The target is a response regulator from Cerasicoccus, possibly just one domain of it.

Target sequence: MSEIIVVDDDITMIRLVQLHLRRTKIKGHYFQNGAQCLHAATYLRPDLALLDYDLPDMKGTEIMAELRKLPGNENLPVLIFTARTSSELLPTIKGSGVSDVLTKPFSPTNLIRKIESLLPKE

Starting nanobody, numbered sequentially along the chain: EVQLVESGGGLVQPGGSLRLSCAASGYTFNPIVNGWYRQAPGKGREFVAAIDDGGSTYYADSVKGRFTISRDNSKNTVYLQMNSLRAEDTAVYYCAAIYVYGKPKFYWGQGTQVTVSS

In silico complex, binder last:
């Protein structure tokens, strides 16, 4: 059973992700800010982190950096959500060490496909 | 800058007890989380225990009922009381903390060795 962390301050987005993961073997852990995510990361062992870029307390890339400080997490796959594809912001996100980027709005099929492509194979 | 220093590791017989300490310096506020991890030779990191700023505690299944995490804010120190120790508890134990200076960040200690052998 694969487990993932999902961070987005928009509860509607969290519910959307929850709904589409129900038909999969993927267990999601959902948080609305970076502090809650990092707290949970002290005792969870996620296989992937799905992070909104703009959060109330942190950028998604900053959460990625903190998660990867945990021993054994140096290569934790990270998928970043972003609503913008600006020519300045998107290259910065892609250059930060993220595993992939998903622009909003996205289709549920594309969301699941990207998550599954980044998870460890069984 | 916050520095975390573990102490209390050592050699102990199976069934014995140890208390690990993690002292924080360079900081005047409580962390939002203190935690303990361990790493045995040739194995990946394993979560052991955590305590948050509200006092809620979390334990790995492998240590529940045997280990107790606690915090003494007057000494800026977190403890791990380890009872009924087993050979499989042998590892380097690391303390960790999350402090918020505007943004949350992890801080790590250097580790202390615990060896359980007859």
């Amino acid at each position: 059973m694969s487990e993932i962390i999902v961070v987005d301050d928009d509860i509607t987005m969290i519910r959307l992700v929850q709904l589409h993961l129900r038909r999969t073997k993927i267990k999601g852990h959902y948080f609305q800010n970076g502090a809650q995510c990092l707290h949970a990361a002290t005792y969870l062992r996620p296989d992937l982190a799905l992070l909104d870029y703009d959060l109330p307390d942190m950028k998604g890339t900053e959460i990625m950096a903190e998660l990867r400080k945990l021993p054994g997490n140096e290569n934790l796959p990270v998928l970043i959500f972003t609503a913008r594809t600006s020519s300045e912001l998107l290259p910065t996100i892609k250059g930060s060490g993220v595993s992939d980027v998903l622009t909003k709005p996205f289709s549920p099929t594309n969301l699941i496909r990207k998550i599954e492509s980044l998870l460890p194979k069984e | 800058e916050v520095q975390l220093v573990e102490s209390g590791g050592g050699l102990v017989q199976p069934g014995g007890s140890l208390r690990l300490s993690c002292a924080a310096s360079g900081y005047t506020f409580n962390p939002i989380v203190n935690g303990w991890y361990r790493q045995a030779p040739g194995k990946g990191r394993e979560f052991v225990a955590a305590i948050d700023d509200g006092g809620s505690t979390y334990y790995a299944d492998s240590v529940k009922g045997r280990f107790t995490i606690s915090r003494d804010n007057s000494k800026n120190t977190v403890y791990l009381q380890m009872n009924s120790l087993r050979a499989e508890d042998t590892a380097v134990y690391y303390c960790a903390a999350i402090y918020v200076y505007g943004k949350p960040k992890f801080y790590w200690g250097q580790g202390t060795q615990v060896t359980v052998s007859s």

Every structure and binding outcome here came from computation, and none was measured.

The first variant combined Tyr58Arg with Phe106Leu, and the calculation disfavored it relative to the starting nanobody, which served as the reference. Tyr58 in CDR2 had rested against the target's His39 and Tyr43. Phe106 in CDR3 had contacted the target's Leu38, Thr42, Glu66 and Leu70, with a backbone hydrogen bond to Glu66. The variant gave no reliable pose, and the loss could not be assigned to either aromatic replacement.

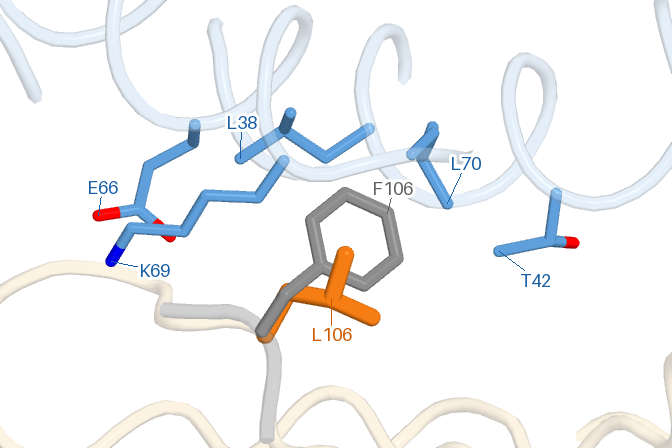
Phe106Leu near target Leu38, Thr42, Glu66, Lys69 and Leu70, with the old side chain gray, the new one orange and target residues blue. Throughout, dashed lines are the polar contacts of just the one model drawn; some don't hold up in repeat predictions, and the text doesn't count them.

Val33Arg together with Tyr58Lys was predicted to diminish binding. Val33 in CDR1 had sat against the target's His39 and Thr42, next to the patch covered by Tyr58. Two long, positively charged side chains may have been hard to accommodate there, but the complex was too uncertain to show whether one or both caused trouble.

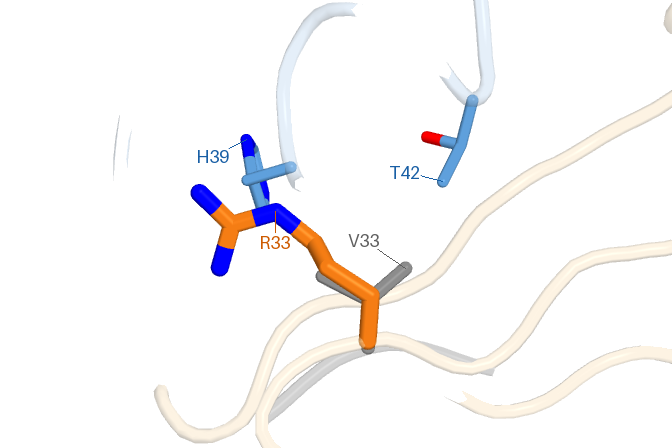
Val33Arg overlaid on the earlier pose, beside target His39 and Thr42.

Ile98Leu, in CDR3, was favored by the calculation and became the new reference. Isoleucine had touched only the target's Leu38, while leucine kept that contact and also reached His39. The two side chains are equal in size and similarly hydrophobic, so the gain probably came from shape: leucine branches one carbon farther from the backbone.

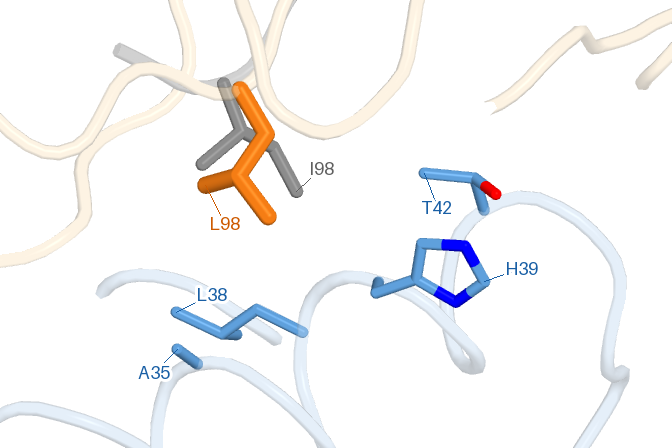
Ile98Leu with target Ala35, Leu38, His39 and Thr42.

Lys105Arg left predicted binding essentially unchanged and was not kept. Both residues at this CDR3 position lay against the target's Glu66. Arginine preserved the positive charge near that acidic side chain, but its guanidinium group picked up no new interaction.

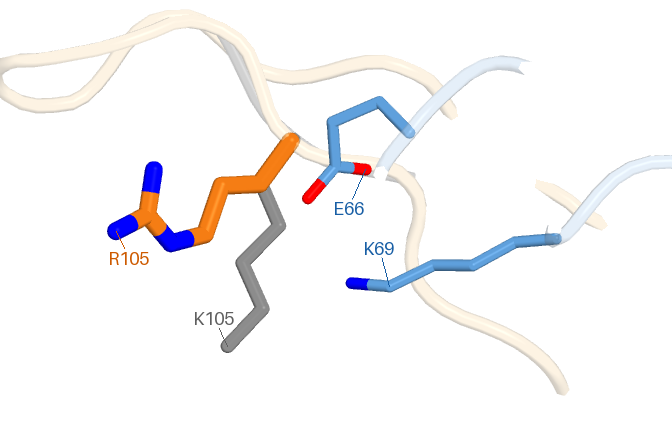
Lys105Arg beside target Glu66 and Lys69.

The calculation strongly disfavored Phe106Met. In the reference, Phe106 lay against the target's Leu38, Thr42 and Leu70 and hydrogen-bonded to Glu66 through the backbone. With methionine, the nanobody could not be placed reliably. Methionine is hydrophobic too, which suggested that this patch needed the broad, rigid ring as well as a nonpolar surface.

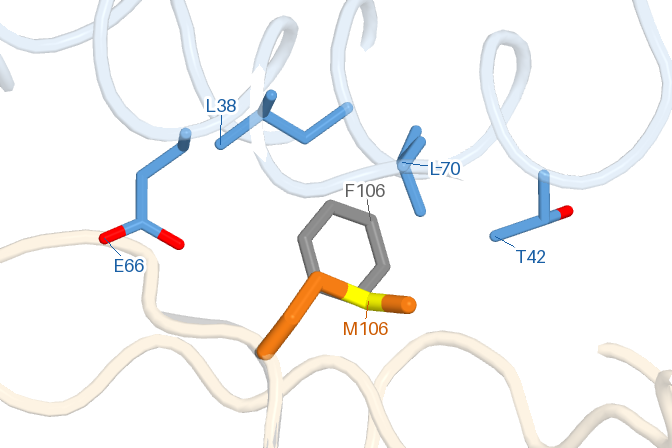
Phe106Met overlaid on the earlier pose, among target Leu38, Thr42, Glu66 and Leu70.

Phe106Asn was predicted to diminish binding sharply, and it also yielded no dependable complex. A short polar amide would cover little of the target's Leu38 and Leu70, and it would give up water for a site with few apparent hydrogen-bond partners.

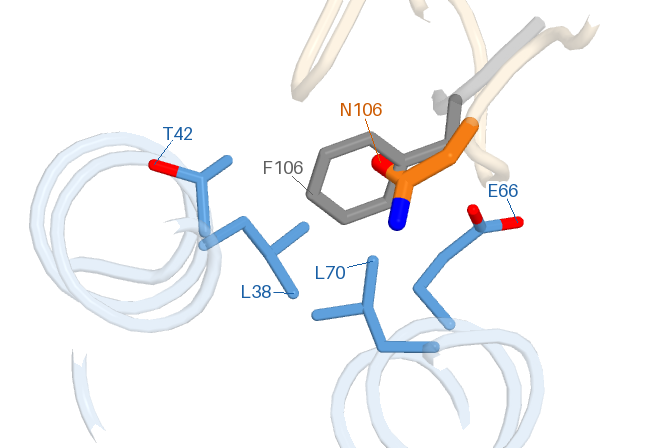
Phe106Asn overlaid on the earlier pose, with target Leu38, Thr42, Glu66 and Leu70.

Tyr58Gly was predicted to boost binding and was carried into the reference. Tyrosine had been leaning on the target's Tyr43, which glycine only grazed, and the binder's Ala50 now met Tyr43 instead. In the nanobody framework, Phe47 lost its contacts with the target's Thr42 and Tyr43, and Tyr37 lost its hydrogen bond to the Thr42 backbone. These losses make the gain hard to explain from contacts alone. Removing the bulky ring may have let the nanobody settle more comfortably.

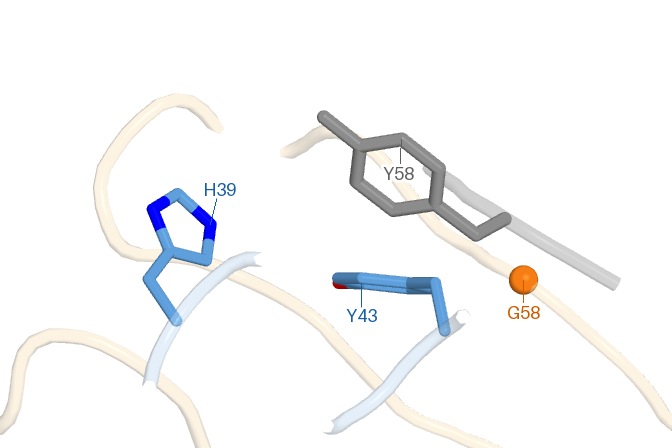
Tyr58Gly near target His39 and Tyr43.

Val33Ile was disfavored by the calculation. In the current reference, valine touched only the target's Thr42, whereas isoleucine reached His39, Thr42 and Tyr43. The wider contact did not help, perhaps because the extra carbon crowded the site or covered polar groups without offering them a partner.

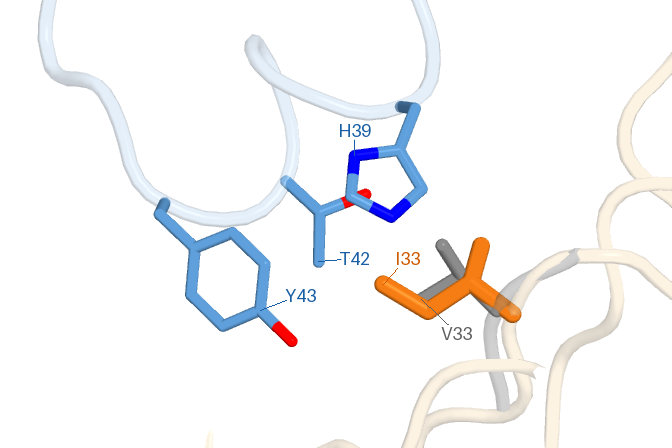
Val33Ile against target His39, Thr42 and Tyr43.

Pairing Lys105Thr with Phe106Asn produced a large drop in predicted binding. Lys105 had lain along the target's Glu66, and Phe106 had covered Leu38 and Leu70, but the variant had no trustworthy pose. Asn106 alone had already been very unfavorable, so this result said little about threonine at 105, beyond its failure to compensate.

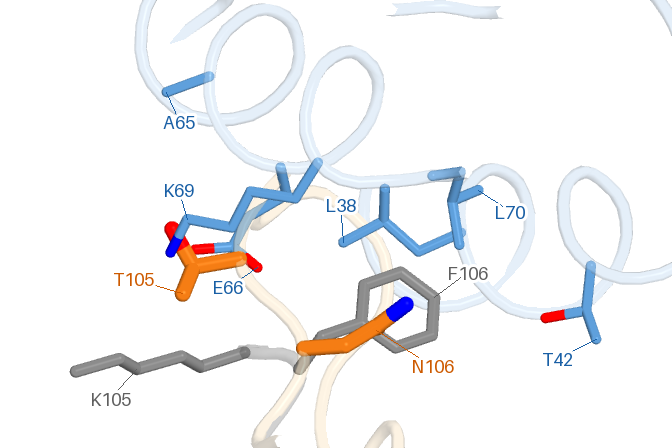
Phe106Asn and Lys105Thr overlaid on the earlier pose, with target Leu38, Thr42, Ala65, Glu66, Lys69 and Leu70.

The calculation favored Val33Asn, which joined Leu98 and Gly58 in the reference. Where valine had simply touched the target's Thr42, asparagine hydrogen-bonded to both His39 and Thr42 and also rested against His39. The binder's Asp52 gave up its own hydrogen bond to His39. Set beside the isoleucine result, this suggested that the site rewarded a compact polar group able to pair with the histidine and threonine side chains.

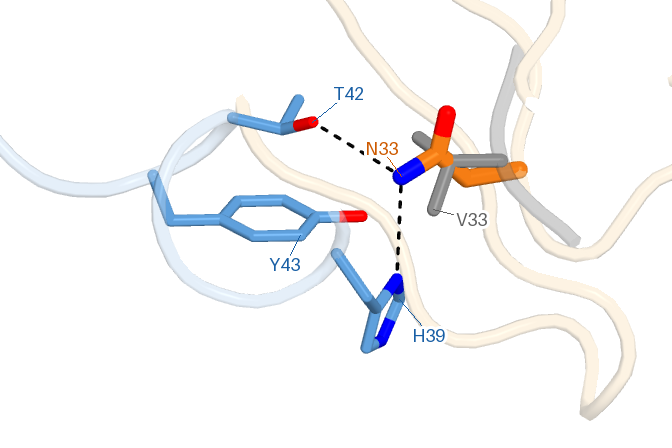
Val33Asn with target His39, Thr42 and Tyr43.

Leu98Val was predicted to diminish binding greatly. Leucine had spanned the target's Leu38 and His39, and with valine no credible binding arrangement emerged. Valine is shorter and branches right next to the backbone, so it probably could not fill the same space.

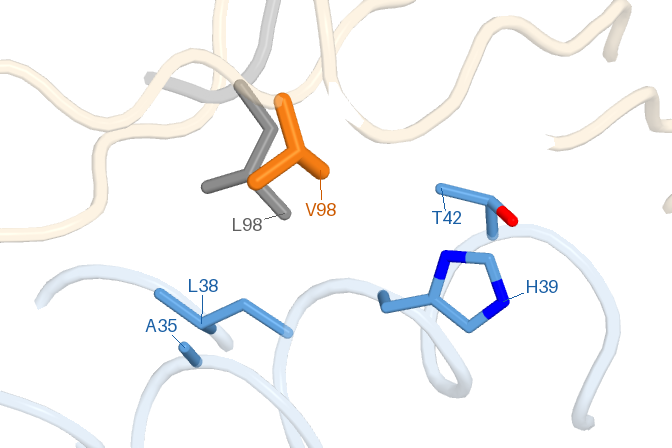
Leu98Val near target Ala35, Leu38, His39 and Thr42.

Asp53Leu plus Phe106Leu was heavily disfavored, and the modelled complex became unreliable. Asp53 in CDR2 had made no consistent contact with the target, while Phe106 had covered the target's Leu38 and Leu70. Given the other results at 106, losing the ring was the likelier cause, although leucine was never tested there alone and an effect of Asp53Leu could not be excluded.

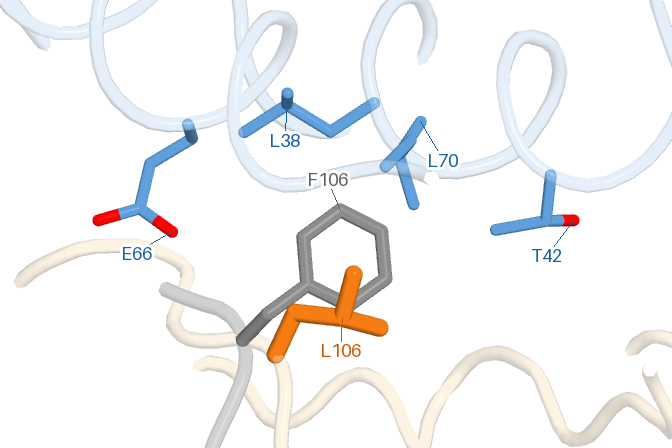
Phe106Leu among target Leu38, Thr42, Glu66 and Leu70.

Leu98Ile, a return to the starting residue, caused a steep fall in predicted binding. Leucine's contacts with the target's Leu38 and His39 gave way to an uncertain pose. Like valine, isoleucine branches at the beta carbon, which supported the idea that shape mattered here. The starting nanobody had docked with Ile98, so the design may have grown more dependent on leucine once Gly58 and Asn33 were in place.

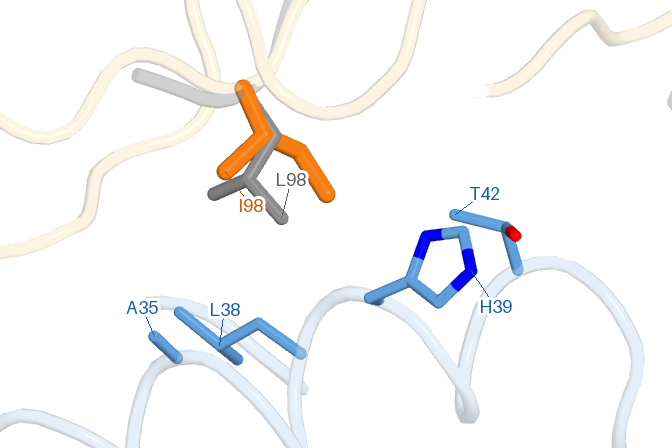
Leu98Ile with target Ala35, Leu38, His39 and Thr42.

Val100Gln and Gly102Pro, made together in CDR3, were predicted to boost binding, and both entered the reference. Val100 had touched the target's Ala35, but glutamine made no lasting contact, and neither glycine nor proline at 102 did either. The contacts therefore did not explain the gain. Proline might have stiffened the loop, and glutamine might have suited an exposed position, but neither mutation was tested separately.

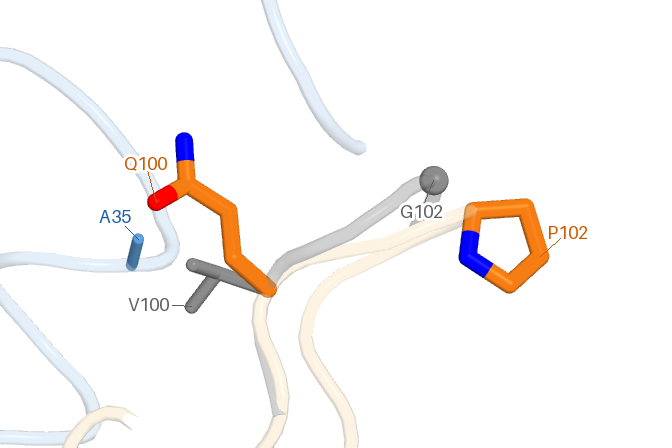
Val100Gln and Gly102Pro near target Ala35.

Phe106Met, tried on this updated reference, was again strongly disfavored by the calculation. Phenylalanine had still been covering the target's Leu38 and Leu70, with its backbone hydrogen bond to Glu66, and methionine again left the pose in doubt. The gains elsewhere had apparently not made the ring dispensable.

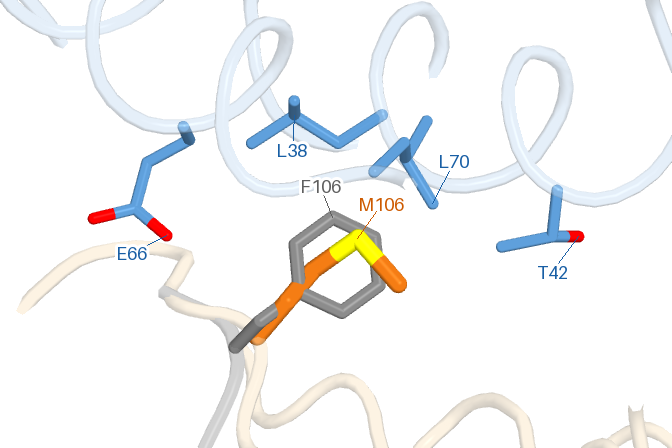
Phe106Met with target Leu38, Thr42, Glu66 and Leu70.

Ile32Gly combined with Asn33Gln in CDR1 was predicted to diminish binding. Ile32 had rested on the target's His39, which glycine hardly reached. Gln33 kept a hydrogen bond to Thr42 and lay against it, but bonded to the backbone of His39 instead of its side chain. The binder's Phe47 and Trp108 gained contacts with the target's Thr42 and Pro71, respectively, while its Pro104 lost contact with the target's Asp57. A looser hold on His39 was a plausible cause, and either mutation could have contributed.

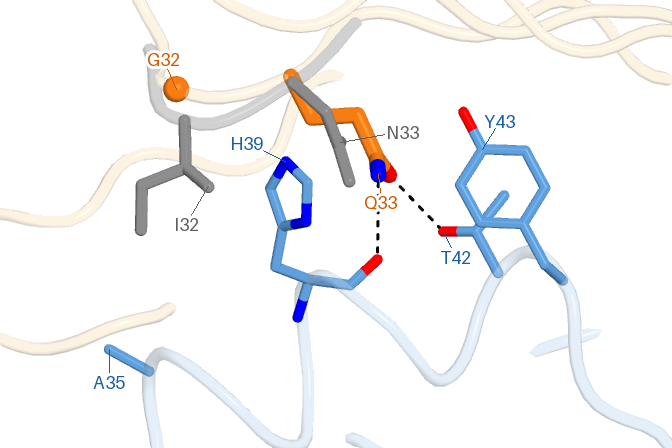
Asn33Gln and Ile32Gly near target Ala35, His39, Thr42 and Tyr43.

The best design overall carried Val33Asn, Tyr58Gly, Ile98Leu, Val100Gln and Gly102Pro. It had a confidently modelled interface and was predicted to bind far better than the starting nanobody.

Final sequence: EVQLVESGGGLVQPGGSLRLSCAASGYTFNPINNGWYRQAPGKGREFVAAIDDGGSTGYADSVKGRFTISRDNSKNTVYLQMNSLRAEDTAVYYCAALYQYPKPKFYWGQGTQVTVSS

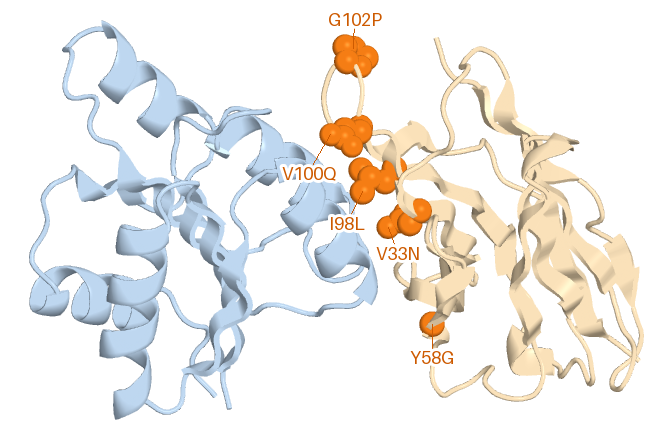
The final complex, with the target pale blue, the binder pale orange and the side chains that differ from the start as orange spheres.

Against this target, the predictions favored an interface built on three binder positions: a phenylalanine ring at 106 over the target's Leu38 and Leu70, a leucine at 98 spanning Leu38 and His39, and a compact asparagine at 33 hydrogen-bonding to His39 and Thr42. They also preferred glycine to tyrosine at 58, leaving the binder's Ala50 to meet the target's Tyr43, and favored Gln100 and Pro102 as a pair.

Around that core, the binder's Ile32 and Asp52 flanked the target's His39, its Lys103 formed a salt bridge with Glu62, and its Pro104 sat against Ala35, Asp57 and Met58. Lysine and arginine served about equally at binder position 105, beside the target's Glu66. The predictions argued most strongly against giving up the ring at 106 or using a beta-branched residue at 98. They also disfavored extra hydrophobic bulk at 33, long positive side chains at 33 and 58 together, and Gly32 combined with Gln33.